Engineer: How does a nanobody grip a surface where greasy side chains lie among acidic ones, mostly on loops? It has to cover the former without stranding the latter away from water. The target is a DUF4253 domain-containing protein from Gammaproteobacteria.

Target sequence: MGLDISFVACPRDEIMEMGVFRKVNALLQWVNTYVMTVENCAYIPISKEDLEKLQGTLNQLTTDNCQELFPTQEGFFYGSTEYDECYWEDVQAIKEWLDKTLAEFDFGEEMLFFSAWW

Starting nanobody: QVQLVESGGGLVQPGGSLRLSCAASGFPISDDAMIWVRQAPGKGPEWIAYIYNNSSKIRDDSTKGRFTISRDNAKNTLYLQMTSLKPEDTALYYCARIDAGERRRFYRGPGTQVTVSS

In silico complex, binder last:
Amino acid sequence: MGLDISFVACPRDEIMEMGVFRKVNALLQWVNTYVMTVENCAYIPISKEDLEKLQGTLNQLTTDNCQELFPTQEGFFYGSTEYDECYWEDVQAIKEWLDKTLAEFDFGEEMLFFSAWW
Amino acid sequence: QVQLVESGGGLVQPGGSLRLSCAASGFPISDDAMIWVRQAPGKGPEWIAYIYNNSSKIRDDSTKGRFTISRDNAKNTLYLQMTSLKPEDTALYYCARIDAGERRRFYRGPGTQVTVSS
Repeated sequence: MGLDISFVACPRDEIMEMGVFRKVNALLQWVNTYVMTVENCAYIPISKEDLEKLQGTLNQLTTDNCQELFPTQEGFFYGSTEYDECYWEDVQAIKEWLDKTLAEFDFGEEMLFFSAWW
Repeated sequence: QVQLVESGGGLVQPGGSLRLSCAASGFPISDDAMIWVRQAPGKGPEWIAYIYNNSSKIRDDSTKGRFTISRDNAKNTLYLQMTSLKPEDTALYYCARIDAGERRRFYRGPGTQVTVSS
């Protein structure tokens, strides 16, 4: 049991996974704050502009500003709330996924969705 | 089986209004995330509006506050109220259910055509 995050594409009538993240509670908090309230298991539409905003936030993170710009969230089976090596590895993984996705995913032809379940 | 049937489309002049309906069967519309999607000729699908539980979102960058999503759980029907229609709103509009359960499938209806033209 734990927080599972998926970004999925629905190009026609099938769901395709585009990215998966486990126990990255800061990402869940970010979507909840800047996109819409996240309900357990619900798919939330994600625009190109949403991902660009996330990318801009993550690209400016430092040890001095991360608790303000990309805070962790407590109170769920979401994993650690520490701003430690794992947090920064997760930030790096998301940044790499964003770079690839924004370069390659065709938002004009396909739809992208976020889901989290816990 | 899951079925979604849209109605309420048609030819309307710029500035006009339409109310689209999506009659659902085979599942309670209150149980799942429901979205309205439009697809203009030669373009990819564009999500327009989303509703789940007490949360809803309209894709504001393309609709500019002119559209409203709602549902009537007693009638098992989803609605899209469109006002101040413009020629660029011309598209096939369909509703969709994203099944987050074991199937993880995108279920859509056949759609209803909206044409905004003088």

Analyst: Every structure and binding change here is a model's prediction, and none is measured. With each chain numbered sequentially, rather than by an antibody scheme, the binder's CDR2 lies along the target from M36 to P45. CDR3 meets target C10, I15, Y43 and F113, while the framework covers target M111. The best design so far serves as the template for each variant.

Engineer: Does Y50P, in the binder's CDR2, strengthen binding?

Analyst: No, predicted binding gets weaker. The tyrosine rests against target M36, Y43, I44 and P45 and hydrogen bonds to the backbone of Y43. Proline has neither that reach nor a hydroxyl, and it constrains the binder's backbone. Any of these could matter, but the variant yields no reliable structure to inspect.

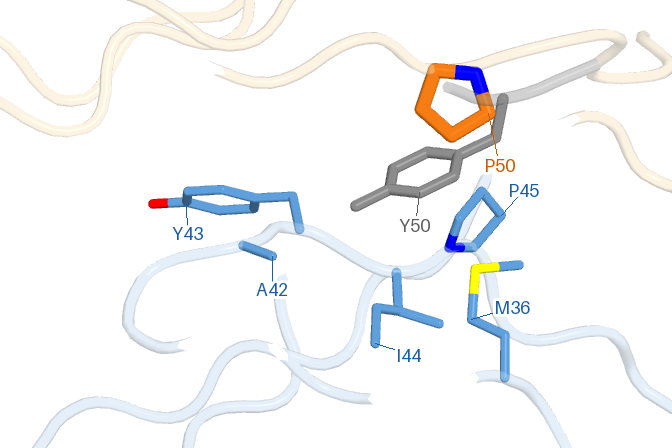
Y50P near target M36, A42, Y43, I44 and P45, with the old side chain gray, the new one orange and target residues blue. Dashes in these pictures mark polar contacts in a single prediction; the text goes by what most predictions agree on, which may be fewer bonds.

Engineer: True or false: the S55I variant and the template bind about equally.

Analyst: True, as modelled, so the template stands. This CDR2 serine only grazes target T37 and E39. Isoleucine settles against both, while binder Y50 stops packing against target Y43. Extra hydrocarbon beside two polar residues seems to bring no net benefit.

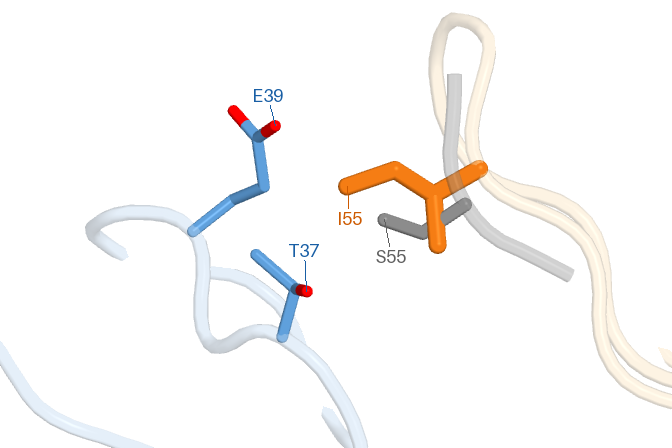
S55I beside target T37 and E39.

Engineer: Following S55T, how does the binder compare with the template?

Analyst: It is predicted to bind better, and T55 carries forward. Like serine, threonine only brushes target T37 and E39. Elsewhere, binder F106 gains contact with target F113, and binder Y50 loses its packing with target Y43. Keeping a hydroxyl while adding a branch may steady the loop, though the local contacts don't explain the gain.

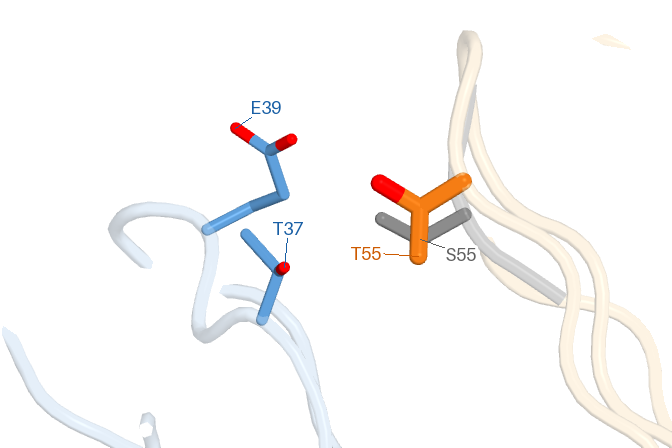
S55T beside target T37 and E39.

Engineer: With F106Y in CDR3, does the binder become less sticky toward the target?

Analyst: No, it becomes much stickier in the prediction, and this is the new template. Both rings lie against target C10 and F113, and both residues share a backbone hydrogen bond with target D13. Tyrosine trades packing on target M111 for packing on D13, while binder W47 picks up M111. A ring with a polar tip plausibly suits this border between greasy and acidic surface.

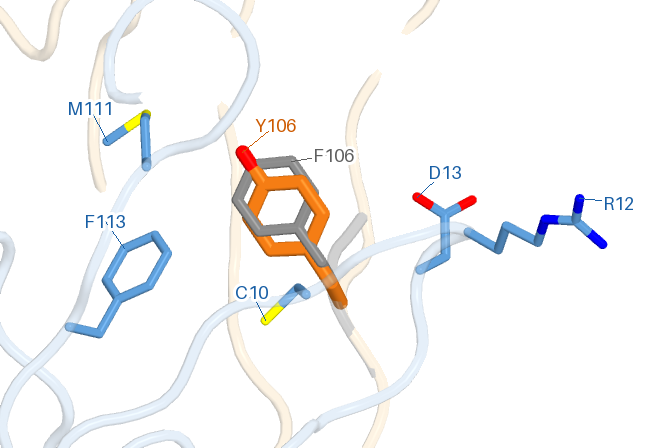
F106Y among target C10, R12, D13, M111 and F113.

Engineer: Does Y50R sacrifice binding strength?

Analyst: Yes, a great deal of predicted strength is lost. Arginine forms a salt bridge with target E39, hydrogen bonds to the backbone of target Y43 and still touches M36. However, it gives up the tyrosine's contacts with target I44 and P45. The likely lesson is that new polar bonds don't repay the loss of a ring covering this hydrophobic patch.

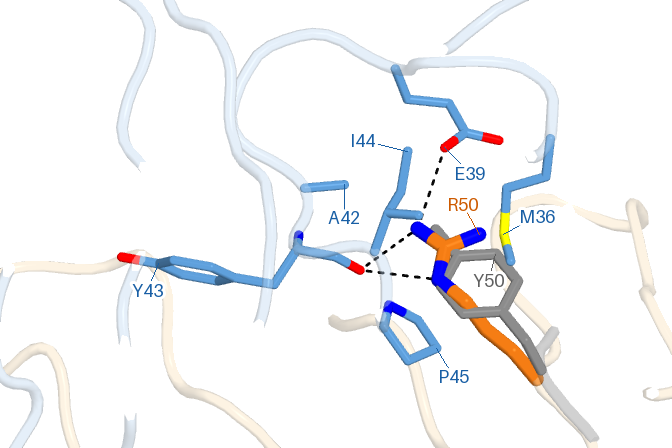
Y50R with target M36, E39, A42, Y43, I44 and P45.

Engineer: Does Y52F strengthen the binder's hold?

Analyst: No, computed binding stays about the same, and the template keeps tyrosine. Either ring at this CDR2 position leans on target E39 and A42, which suggests that the hydroxyl contributes little.

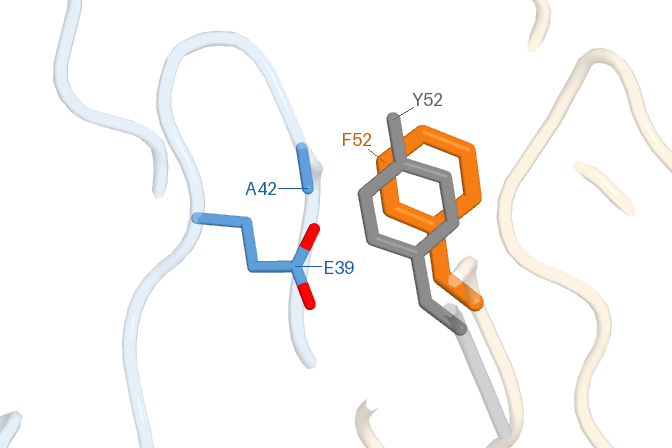
Y52F next to target E39 and A42.

Engineer: Suppose I claim that the I98L variant and the template bind about equally. True or false?

Analyst: False; the variant is predicted to bind far worse. In CDR3, isoleucine touches target C10, I15, Y43 and F113. Leucine keeps all but C10, and binder W47 loses target M111. The side chains are isomers that branch at different carbons, so in this template shape appears to matter beyond greasiness alone.

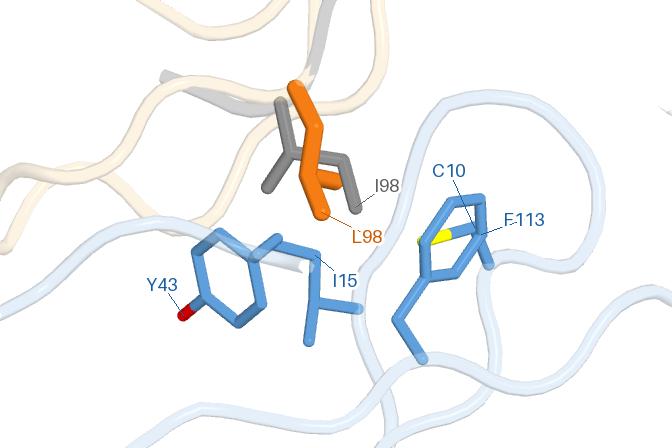
I98L among target C10, I15, Y43 and F113.

Engineer: After N54D, how does binding compare with the template's?

Analyst: It is comparable in the model, and the substitution isn't kept. Neither asparagine nor aspartate makes a lasting contact with the target from this CDR2 position, which may be why an added negative charge is tolerated.

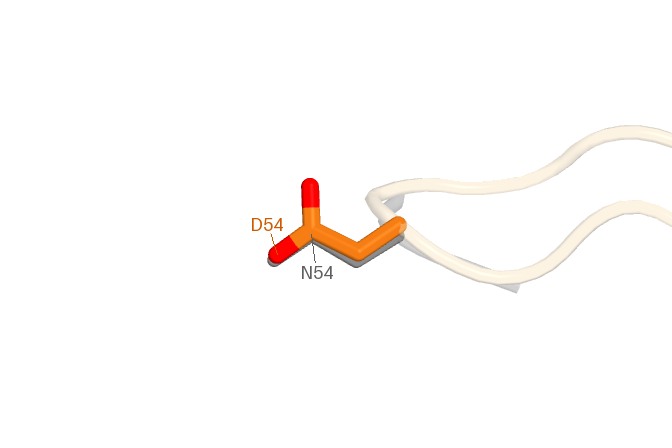
N54D, with no target residue close enough to be drawn.

Engineer: With N53M, T55N and D99V together, is the binder less sticky?

Analyst: Yes, it is expected to be far less sticky. In CDR2, M53 packs against target E39, while N55 hydrogen bonds to E39 and rests on target T37; the old residues only skimmed this surface. In CDR3, position 99 swaps a faint touch on target I15 for one on Y43.

Binder Y106 also gains target R12, but binder P45, W47 and I98 lose target E110, M111 and C10, respectively. Those losses may outweigh the gains, though no single substitution can be blamed.

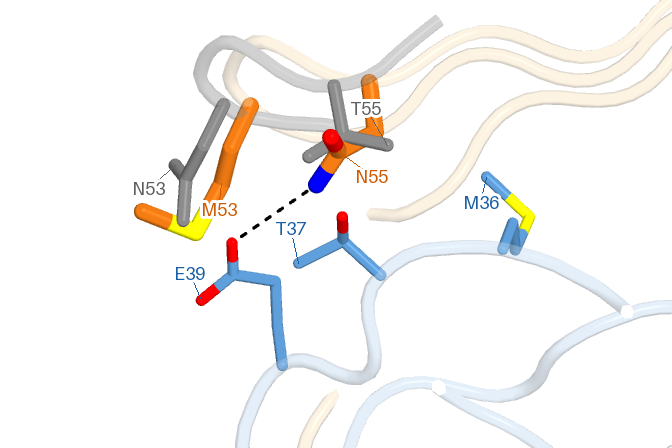
T55N and N53M near target M36, T37 and E39.

Engineer: Does T55G cost any binding strength?

Analyst: Yes, predicted strength falls sharply. Threonine's light touch on target T37 and E39 disappears, and the interface shifts. Binder W47, Y50 and I98 lose target M111, I44 and C10, respectively, while binder A100 gains target C41 and binder Y106 gains M111. Glycine may leave CDR2 too flexible, which would explain how a residue with so little contact can matter.

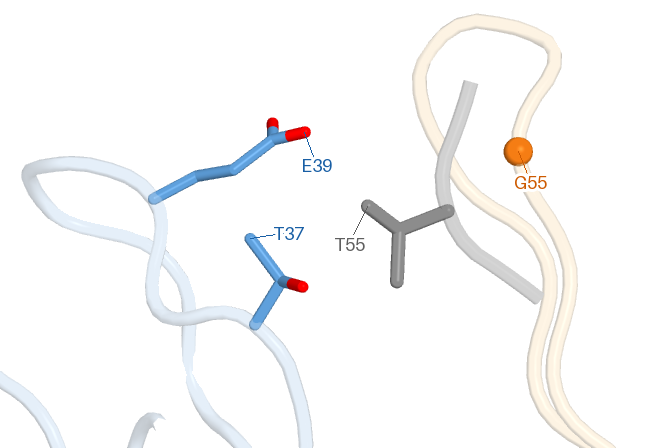
T55G beside target T37 and E39.

Engineer: Does R105Y, in CDR3, make binding stronger?

Analyst: No, modelled binding gets much weaker. Arginine forms a salt bridge with target E14, whereas tyrosine finds no steady partner. Binder I98 also loses target C10 and I15, and binder Y106 loses its backbone bond to target D13. Binder Y50 gains a bond to the backbone of target Y43, evidently too little to compensate. The charge pair may hold CDR3 in place for its neighbours.

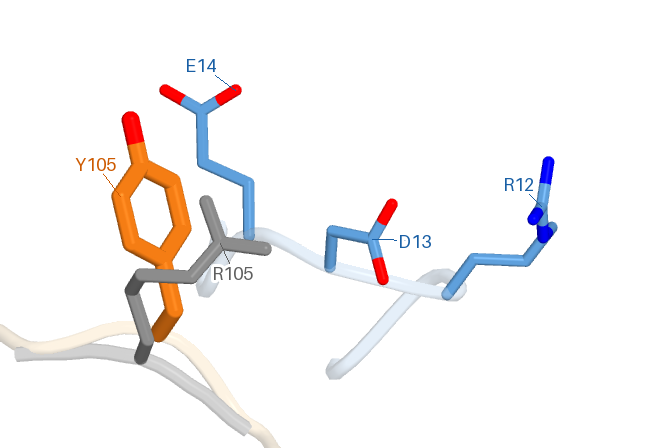
R105Y near target R12, D13 and E14.

Engineer: True or false: the I98F variant binds about as well as the template.

Analyst: False; it is predicted to bind worse. Phenylalanine reaches the same target residues as isoleucine: C10, I15, Y43 and F113. Yet binder W47 parts from target M111, and the backbone bond between binder Y106 and target D13 goes. The bulkier ring may fit only by displacing other parts of the binder.

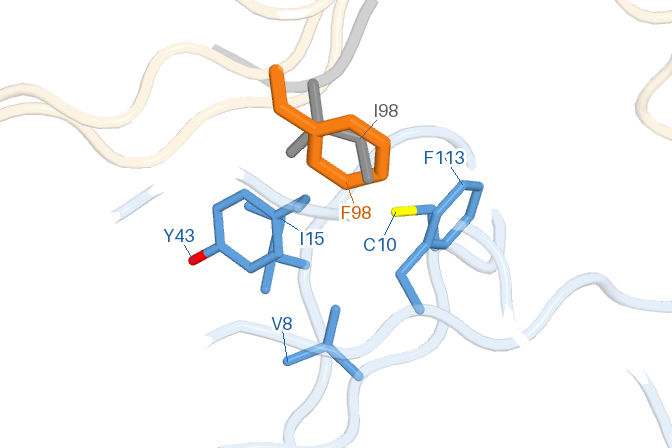
I98F among target V8, C10, I15, Y43 and F113.

Engineer: Following Y50W, where does the binder stand against the template?

Analyst: Its computed binding is comparable, so Y50 stays. Tryptophan preserves the packing against target M36, I44 and P45 and adds a hydrogen bond to the backbone of target Y43, while binder G44 loses its backbone bond to target G108. Taken with proline and arginine, this suggests that the patch wants an aromatic face and accepts more than one size.

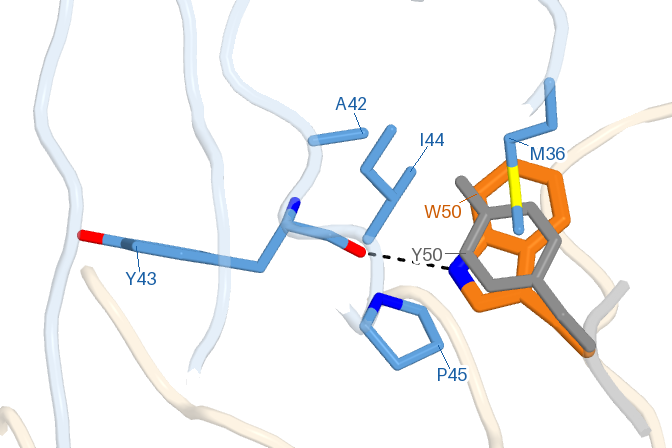
Y50W with target M36, A42, Y43, I44 and P45.

Engineer: Does R104L leave the binder less sticky?

Analyst: Yes, much less sticky, by prediction. This CDR3 arginine only grazes target I15 and Y43 in the template, whereas leucine nestles against both, plus C10 and F113. Meanwhile binder I98 loses target C10, and the binder's framework P45 loses target E109 and E110. Leucine may compete for the patch that I98 occupies and shift the whole binder, so a better local fit need not mean a better interface.

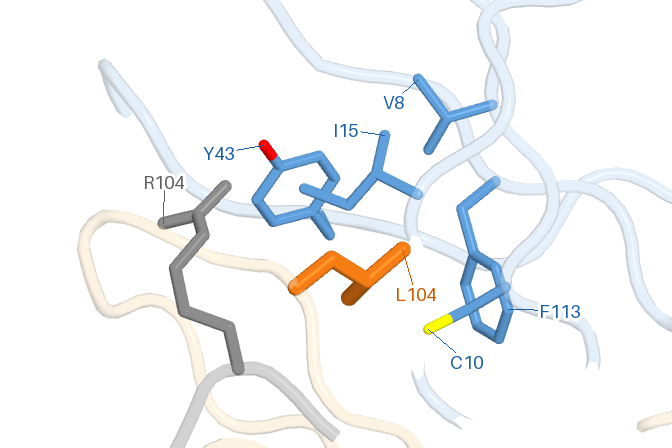
R104L near target V8, C10, I15, Y43 and F113, with the old binder laid onto the new pose.

Engineer: Does combining R59M, D99E and A100V sacrifice strength?

Analyst: Yes, the predicted loss is large. In the template, R59 in CDR2 and D99 in CDR3 make glancing contact with target S47 and I15, respectively, and binder A100 sits against target Y43. The variant cannot be placed on the target with confidence, so contacts don't explain the loss, and the substitutions' effects can't be separated.

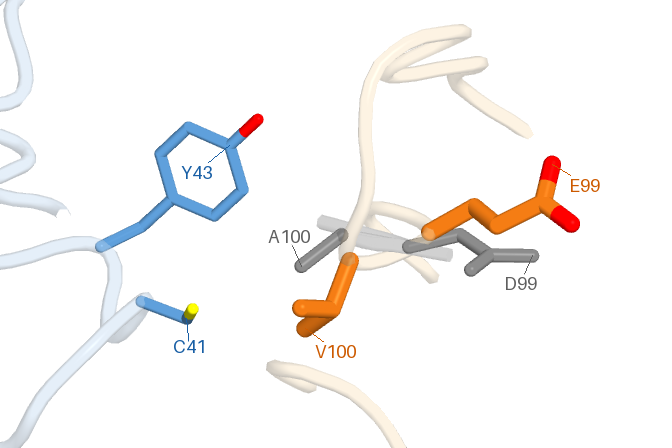
A100V and D99E near target C41 and Y43.

Engineer: Do I98Y, A100Y and R105N together strengthen binding?

Analyst: No, expected binding is far weaker, and no dependable bound arrangement emerges. Large rings replace binder I98 and A100, both of which adjoin target Y43, and asparagine lacks the charge for the salt bridge to target E14. Crowding and a lost charge pair would agree with I98F and R105Y, but that remains an inference.

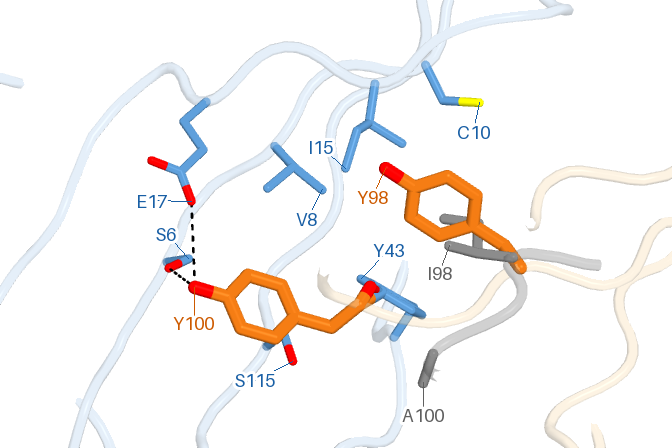
I98Y and A100Y with target S6, V8, C10, I15, E17, Y43 and S115.

Engineer: True or false: a variant with A33T, N53K and I98L binds about as well as the template.

Analyst: False; it is predicted to bind better and becomes the template. In CDR1, alanine hardly reaches target Y43, while T33 packs against it and hydrogen bonds to its backbone. Binder K53 turns a faint touch on target E39 into packing and bonds to the backbone of target N40. Binder L98 keeps target Y43 and F113 but loses C10 and I15.

Elsewhere, binder T55 gains packing with target E39, binder Y106 with target M111, and binder R104 forms a backbone bond with target I15. Binder P45 loses target E110, and binder W47 loses target M36 and M111. Since I98L alone does far worse, the other substitutions probably compensate, perhaps through their new hydrogen bonds, but neither is tested alone.

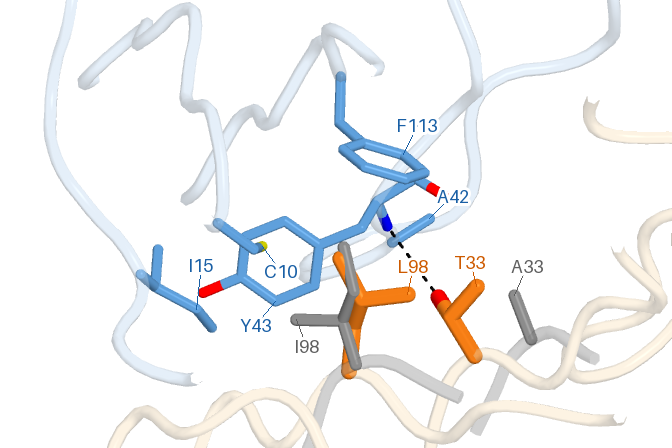
I98L and A33T among target C10, I15, A42, Y43 and F113.

Engineer: Which design is best overall?

Analyst: That one, carrying A33T, N53K, S55T, I98L and F106Y. It is predicted to bind far better than the starting nanobody, with a confidently modelled interface.

Final sequence: QVQLVESGGGLVQPGGSLRLSCAASGFPISDDTMIWVRQAPGKGPEWIAYIYKNTSKIRDDSTKGRFTISRDNAKNTLYLQMTSLKPEDTALYYCARLDAGERRRYYRGPGTQVTVSS

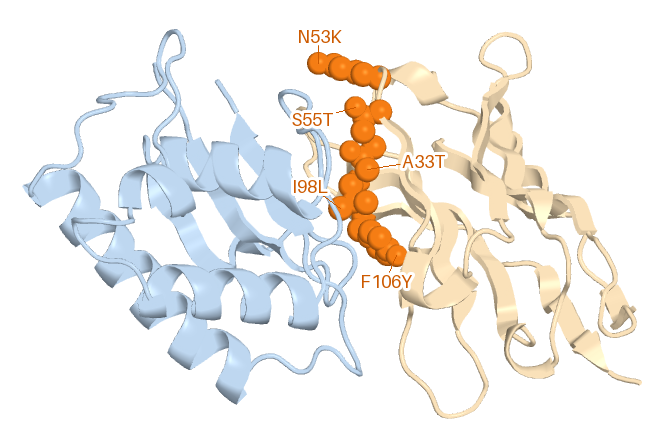
The whole final complex, with the target pale blue, the binder pale orange and side chains that differ from the start as orange spheres.

Engineer: What does this target want from a binder?

Analyst: The predictions favor hydrophobic packing bordered by hydrogen bonds, many to the target's backbone. On the binder, that means tyrosine or tryptophan at 50 over target M36, I44 and P45, and tyrosine at 106 beside target C10 and D13. Either tyrosine or phenylalanine serves at 52, and threonine does best at 55. Position 98 suits a branched aliphatic residue against target Y43 and F113: isoleucine, or leucine when accompanied by binder T33 and K53. Binder R105 is worth keeping, probably for its charge, while framework I35, V37 and P45 cover target F113 and M111.

They disfavor proline or arginine at binder position 50, glycine at 55, a ring at 98, leucine at 104 and tyrosine at 105. Above all, they warn against adding contacts at one position at the expense of packing across the rest of the site.